# Nanobody contacts on a VRR-NUC domain

A partly exposed hydrophobic patch poses a chemical problem: a binder has to cover its nonpolar side chains closely without stranding nearby polar groups away from water. Here the patch belongs to a VRR-NUC domain-containing protein from the Terrabacteria group, and it spans a face of β-strands bordered by loops and helices. All structures and binding outcomes below come from computation, with nothing measured at the bench.

Target sequence: MAEIEKDVEAYLKRKVTARGGLCMKFVSPGLSGVPDRIVVLDGQIVFVEMKKPGGRPRPLQVRIITLLRNQGCWVEVVDTKERAERLVEEIASRATRVSTLQR

Starting nanobody (VHH): QVQLVESGGGLVQAGGSLRLSCAASGYTSSIIFIGWYRQAPGKERELVAGILIILGATYYADSVKGRFTISRDNAKNTVYLQMNSLKPEDTAVYYCAATVSTRTSRQYWGQGTQVTVSS

Folding the sequences together gives this model.
């Protein structure tokens, strides 16, 4: 079955919610190109740009993503369920590393 | 390090309003996100509203959309949660938490402020 952006977004939300996190849509008055979602999980915040499979961020979105990354934000582009799953796993892995470093 | 102090909680009748304040001090320039969380007795803590500092983007839990508004006063390093049309189910301890931009992505928490909504 071909994936569409809405299916990938719903999958990400389900996986994040199943682990006790939040996947919330951005409301950003007057600012175009911001990532579609914010994920809060395991003490991490990740900004997520949702795309249909094979889709790429538009030029304005690339500029915003670059700006956010330069300021130290964690930003991901998610276009498949597999990538959504990997993101959730990486968040958990970073939470373990954060706990170790804070010892 | 970052210190957060909540204020503005109290007892209010259903349908009423309160405004919570979260004053941040310390290394506040490293803060990238401030969220308001709440915890009712016997329930898990939940994120109610949040604001991304550098972009001003806001977001809300479905249960509070249209009733709660998060805002920020940059000059005072203070984030506000305006709570309107309060319901008994909004009764909880409300906490603010700041997420800082570091390699370790650390969160700092306030002590909380009680909000009680009577019917």
């Amino acid at each position: 079955m071909a994936e569409i952006e809405k299916d990938v977004e719903a999958y990400l939300k389900r996986k994040v919610t199943a682990r006790g996190g939040l996947c919330m849509k951005f409301v950003s008055p007057g600012l175009s190109g911001v990532p579609d979602r914010i994920v809060v999980l395991d003490g991490q915040i990740v900004f997520v740009e949702m795309k249909k499979p094979g889709g790429r961020p538009r030029p304005l979105q690339v500029r915003i993503i670059t700006l956010l990354r330069n300021q130290g934000c964690w930003v991901e582009v998610v276009d498949t369920k597999e990538r959504a799953e990997r993101l959730v796993e990486e968040i958990a892995s970073r939470a373990t590393r954060v706990s170790t470093l804070q010892r | 390090q970052v210190q957060l102090v909540e204020s503005g909680g109290g007892l209010v009748q259903a349908g009423g309003s309160l405004r919570l304040s979260c004053a941040a001090s310390g290394y506040t320039s490293s803060i990238i996100f401030i969220g308001w969380y709440r915890q009712a007795p016997g329930k898990e803590r939940e994120l109610v509203a949040g604001i991304l500092i550098i972009l001003g983007a806001t977001y809300y839990a479905d249960s509070v959309k249209g009733r709660f508004t998060i805002s920020r006063d940059n000059a005072k390093n203070t984030v506000y949660l305006q709570m309107n049309s309060l319901k008994p189910e909004d009764t909880a301890v409300y906490y603010c938490a700041a997420t800082v931009s570091t390699r370790t992505s650390r969160q700092y928490w306030g002590q909380g402020t009680q909000v009680t909504v009577s019917s």

Residues are numbered sequentially along each chain, without an antibody numbering scheme. Every change is made in the nanobody, and each design is built on and compared with the current lead, initially the starting sequence.

## CDR2 and CDR3 around the strand face

The first design combines G56N and T58P in CDR2 and scores below the current lead. G56 has no lasting target contact, whereas T58 forms a main-chain hydrogen bond with target V27. The variant cannot be placed reliably on the target. Proline lacks an amide hydrogen and asparagine restricts the backbone more than glycine, so either change could disturb this pairing.

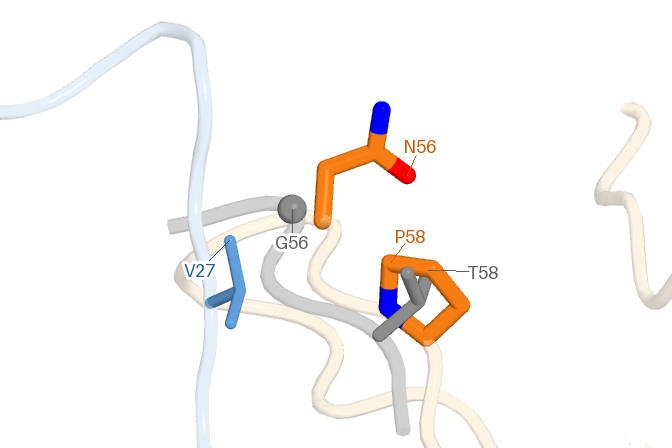
T58P and G56N near target V27, with old side chains in gray, new ones in orange and target residues in blue. In every panel, a dashed line is a polar contact in that particular model; the text counts only contacts that most of the models share.

T99D with R103Y, both in CDR3, also underperforms in silico. T99 rests against target I45, while R103 has no consistent partner. No dependable binding mode emerges. A carboxylate beside isoleucine could be costly to strip of water, though the tyrosine may share the blame.

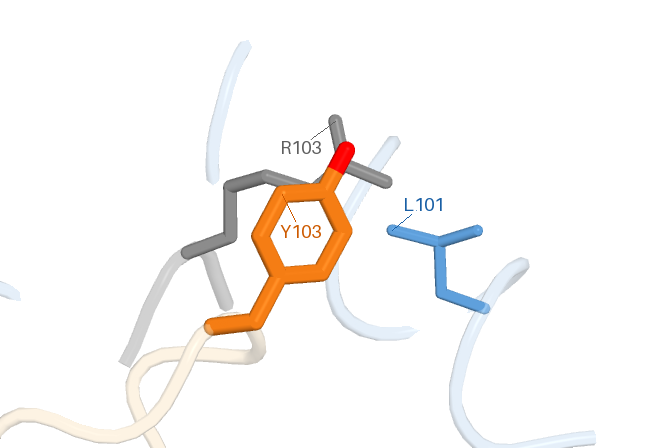
R103Y near target L101, with the variant laid onto the earlier design's pose.

S105I, in CDR3, is predicted to diminish binding. The serine only grazes target G43 and Q44, and with isoleucine the complex becomes uncertain. A branched hydrocarbon may find little to bury against glycine and glutamine.

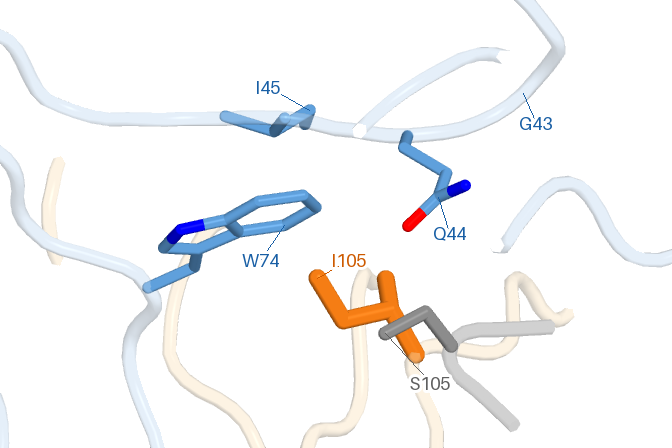
S105I with target G43, Q44, I45 and W74.

The smaller step S105T is computed to be unfavorable too. Threonine keeps the hydroxyl and adds only a methyl group, yet the light touch on target G43 and Q44 gives way to an unresolved placement. Added bulk or β-branching seems a likelier problem than lost polarity.

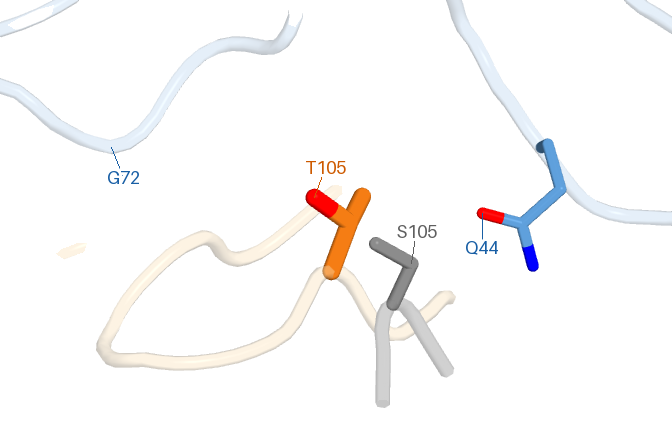
S105T with target Q44 and G72.

In CDR2, A57L scores below the current lead. The alanine sits against F26 and S28 in a target loop, and the leucine version finds no convincing fit. The space probably suits a methyl group better than a longer chain.

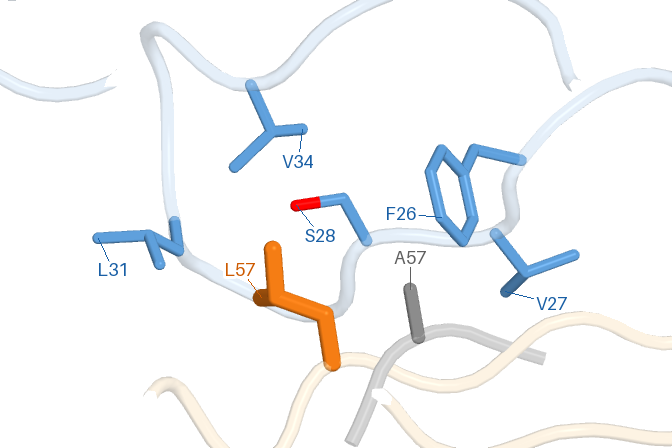
A57L with target F26, V27, S28, L31 and V34.

Pairing T104V with S105G in CDR3 is predicted to weaken binding. In the current lead, T104 leans on target V98 and S105 skims target G43 and Q44. Both hydroxyls disappear, and the variant's position is unclear. The effects of the two changes cannot be separated.

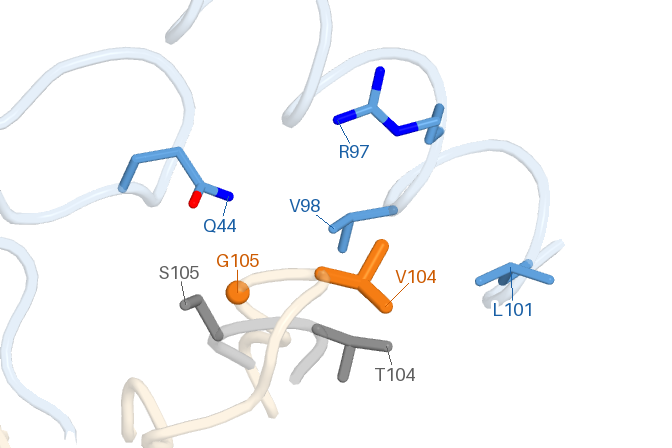
T104V and S105G with target Q44, R97, V98 and L101.

At the same positions, T104R with S105L underperforms in silico. Arginine brings a long, charged chain to the contact with target V98, and leucine adds bulk near target G43. The model settles on no clear complex. Crowding at 105 would agree with the single changes there, but the arginine is not cleared.

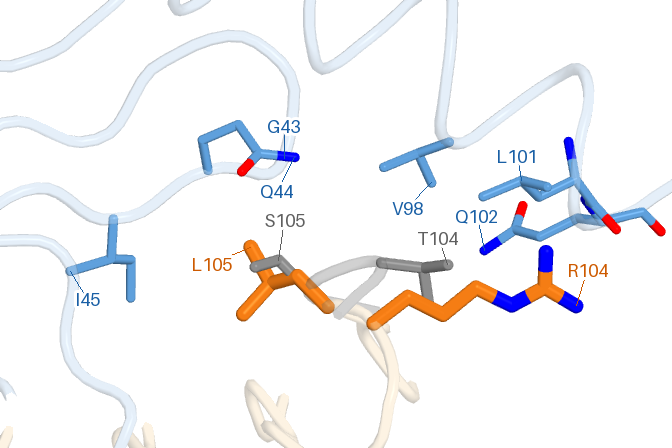
S105L and T104R, laid onto the earlier design's pose, with target G43, Q44, I45, V98, L101 and Q102.

Y59W in CDR2 and Q107Y in CDR3 are together computed to be unfavorable. Y59 covers target M24 and I38 on the strand face, while Q107 just reaches target G43. No trustworthy placement remains. The wider indole may not fit where the phenol lies, although neither change is tested alone.

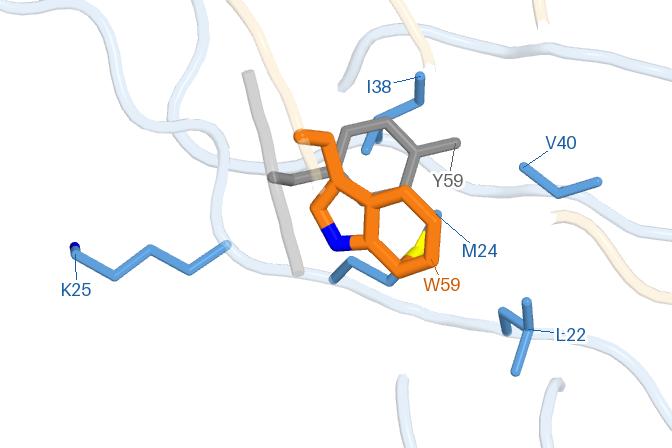
Y59W with target L22, M24, K25, I38 and V40.

A design carrying L52G in CDR2 and S101E in CDR3 scores below the current lead. L52 presses on target F47, and S101 brushes target Q71 and G72. The variant has no well-defined binding mode. Glycine removes a hydrophobic contact and glutamate adds a charge at the rim, and either could be responsible. The starting sequence stays in the lead.

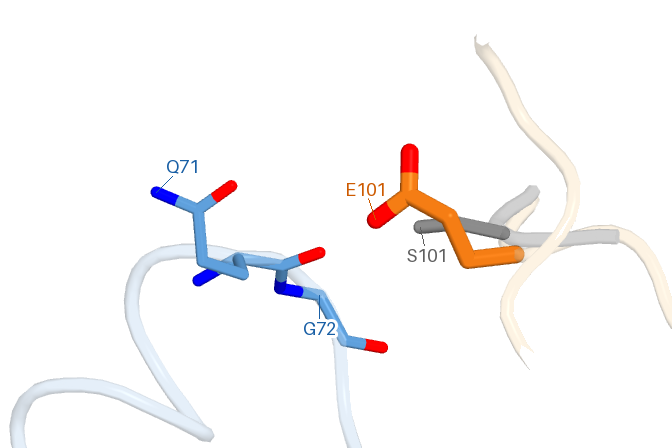
S101E near target Q71 and G72, with the variant laid onto the earlier design's pose.

## CDR1 over the strand face

F33L, in CDR1, is predicted to boost binding greatly. Phenylalanine contacts target I38 and I45, and leucine keeps both while also reaching target F47. Elsewhere, nanobody L55 gains target I64, and nanobody D62 forms a salt bridge with target K13. A smaller, more adaptable hydrophobic side chain plausibly lets the whole nanobody seat more closely. F33L is carried forward as the current lead.

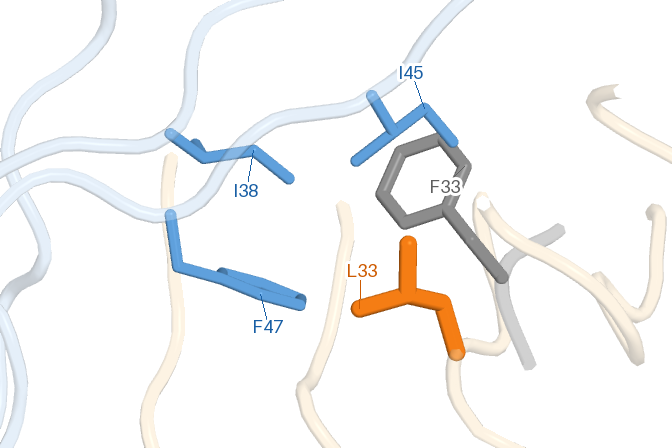
F33L with target I38, I45 and F47.

Next door, I32N scores far below the current lead. The isoleucine lies against target C73, and with asparagine the nanobody has no reliable placement. An amide is probably a poor substitute for a hydrocarbon shaped to this nonpolar contact.

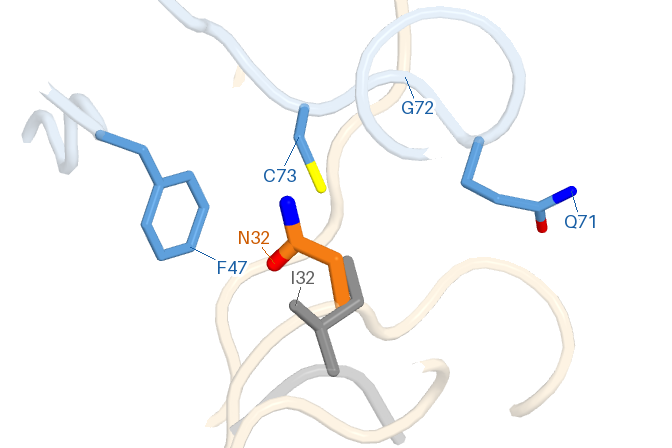
I32N with target F47, Q71, G72 and C73.

## CDR3 and the helix-side rim

Q107L, in CDR3, is computed to be strongly unfavorable. Q107 makes no persistent target contact in the current lead, yet the leucine variant yields no credible complex. The contacts do not explain this result.

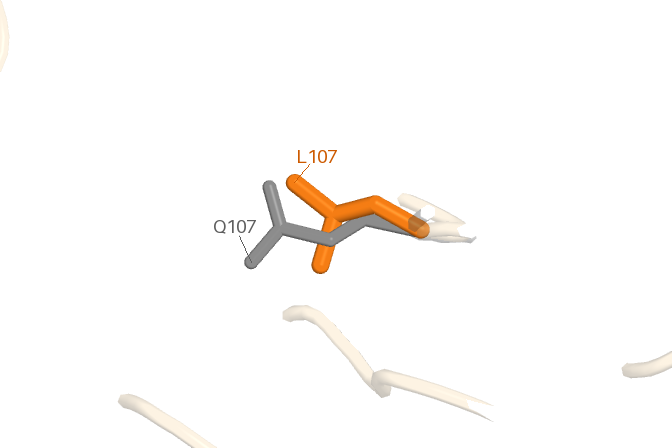
Q107L laid onto the earlier design's pose, with no target residue close enough to be drawn.

S101A, also in CDR3, underperforms by a wide margin in silico. This serine likewise has no regular partner on the target, but removing its hydroxyl leaves the complex unresolved. It may help shape the loop, which the interface contacts cannot establish.

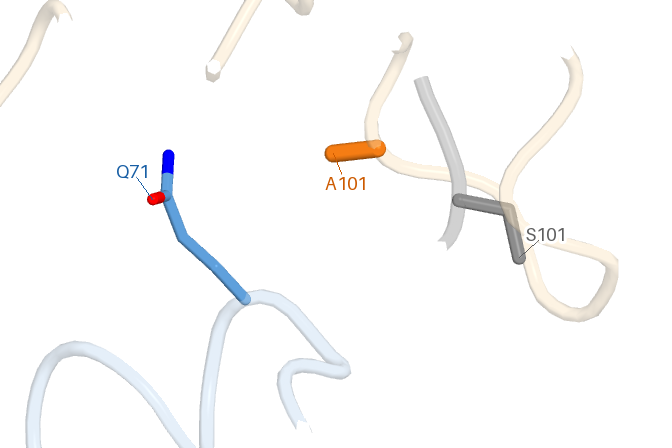
S101A near target Q71, with the variant laid onto the earlier design's pose.

I54V in CDR2 with S105G in CDR3 scores above the current lead. I54 contacts target L67, whereas the shorter valine meets Q71 along the same helix. S105 hydrogen-bonds to the backbone of target G43, and glycine makes that link through its own main chain. Nanobody T99 also regains its contact with target I45. Smaller residues may let both loops settle closer, but neither change can take sole credit, and S105G has already appeared in a lower-scoring pair with T104V. Both changes join F33L in the current lead.

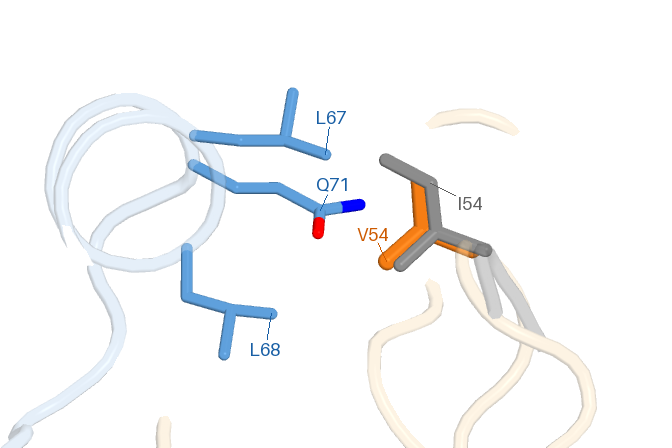
I54V with target L67, L68 and Q71.

On this background, the CDR3 pair T99D and R103Y is predicted to diminish binding sharply. T99 again lies on target I45, while R103 lightly touches target Q44, W74 and R94. As before, the variant cannot be placed with confidence. Charge beside I45 remains a plausible cost, as does losing the arginine.

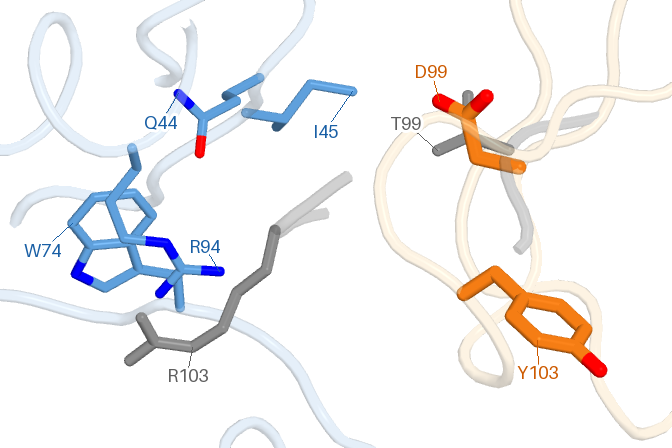
R103Y and T99D, laid onto the earlier design's pose, with target Q44, I45, W74 and R94.

T102V, in CDR3, scores far below the current lead. T102 pairs backbone to backbone with target I45, nestles against target I45, F47 and C73, and hydrogen-bonds to the main chain of target W74. With valine, no firm binding mode appears. The two residues are nearly the same shape, which points to the hydroxyl: replacing it with a methyl could leave a covered backbone group without a partner.

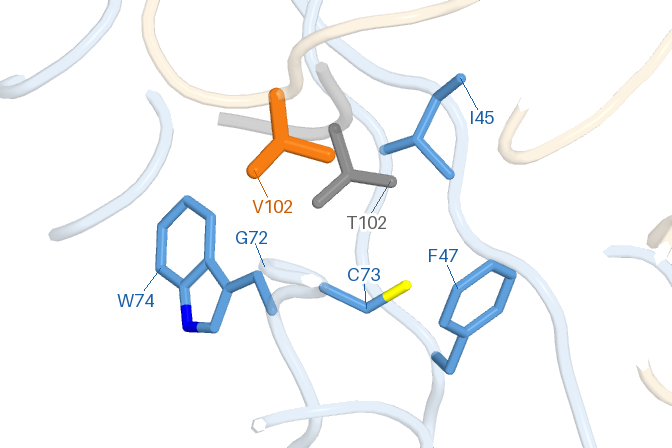
T102V, laid onto the earlier design's pose, with target I45, F47, G72, C73 and W74.

## Where the CDRs meet the flanking residues

I31H in CDR1 with A57I in CDR2 is computed to be highly unfavorable. I31 makes only glancing contact with target Q71, while A57 now tucks against target F26 and V34. The variant's placement is uncertain. Crowding at 57 would match the A57L result, though the histidine may contribute.

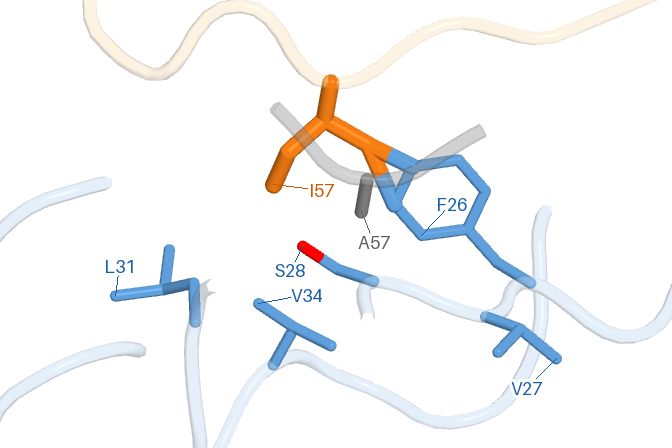
A57I with target F26, V27, S28, L31 and V34.

In CDR1, I32F underperforms badly in silico. I32 fits against target F47 and C73 in the current lead, and phenylalanine gives no dependable complex. Taken with I32N, this suggests that the position needs aliphatic shape as well as nonpolar character.

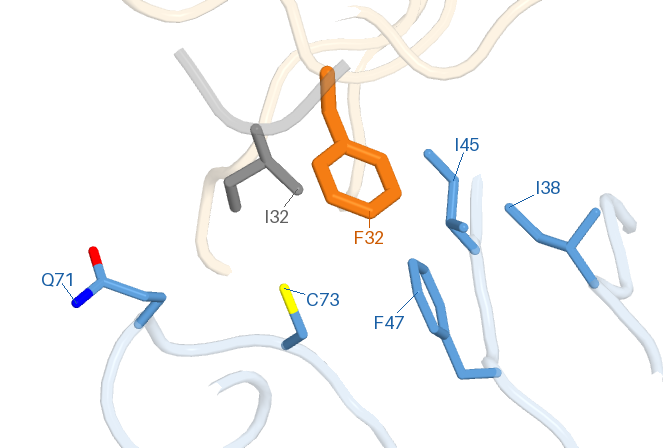
I32F with target I38, I45, F47, Q71 and C73.

R103H, in CDR3, is predicted to reduce binding substantially. The arginine only skirts target Q44, W74 and R94, yet histidine leaves the nanobody without a clear position. Such faint contacts offer little explanation. The result does show that a change at 103 can be costly alone, so T99D need not account for the outcomes of its pairing with R103Y.

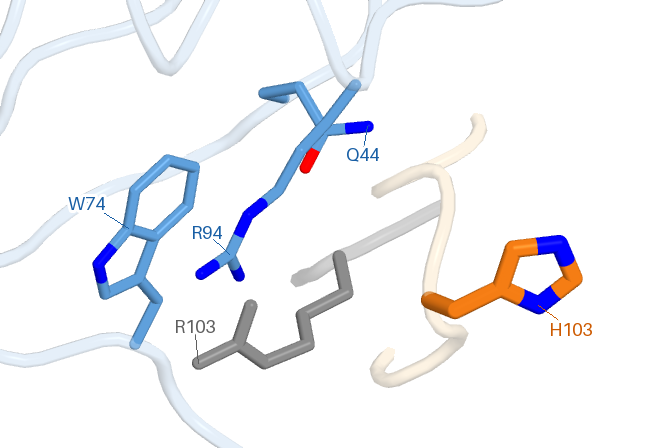
R103H with target Q44, W74 and R94.

## The assembled interface

The best design overall carries F33L, I54V and S105G. It scores far above the starting nanobody, and its interface is predicted with confidence.

Final sequence: QVQLVESGGGLVQAGGSLRLSCAASGYTSSIILIGWYRQAPGKERELVAGILIVLGATYYADSVKGRFTISRDNAKNTVYLQMNSLKPEDTAVYYCAATVSTRTGRQYWGQGTQVTVSS

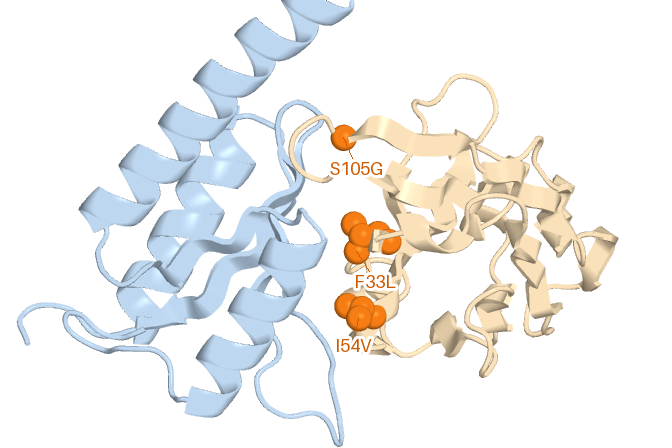
The whole final complex, with the target in pale blue, the nanobody in pale orange and the side chains that differ from the start as orange spheres.

## What this target wants from a binder

The predictions favor closely fitted, medium-sized aliphatic side chains over target I38, I45, F47 and C73. Leucine at nanobody position 33 has the clearest support, and isoleucine at 32 is preferred to both asparagine and phenylalanine. Nanobody L52, V54 and L55 extend this cover toward the target helix bearing I64, L68 and Q71. Nanobody Y59 lies over target M24, F26 and I38, with framework L47 on target L22 and M24 and framework Y60 on target V27. Several of these positions are never varied alone, so their best side chains remain open.

Around that core, the models favor hydrogen bonds to the target's backbone: nanobody T58 with target V27, T102 with target I45 and W74, and G105 with target G43. Position 102 appears to need threonine's hydroxyl as well as its shape. Small residues suit positions 57 and 105, although glycine at 105 is favored only in the company of I54V on the F33L background.

The predictions argue against bulk at 57 or 105 and against a polar or aromatic residue at 32. From paired changes only, they also cast doubt on proline at 58, glycine at 52, tryptophan at 59 and aspartate at 99. They favor keeping nanobody S101, R103 and Q107, where single changes are computed to be very costly despite little or no contact with the target.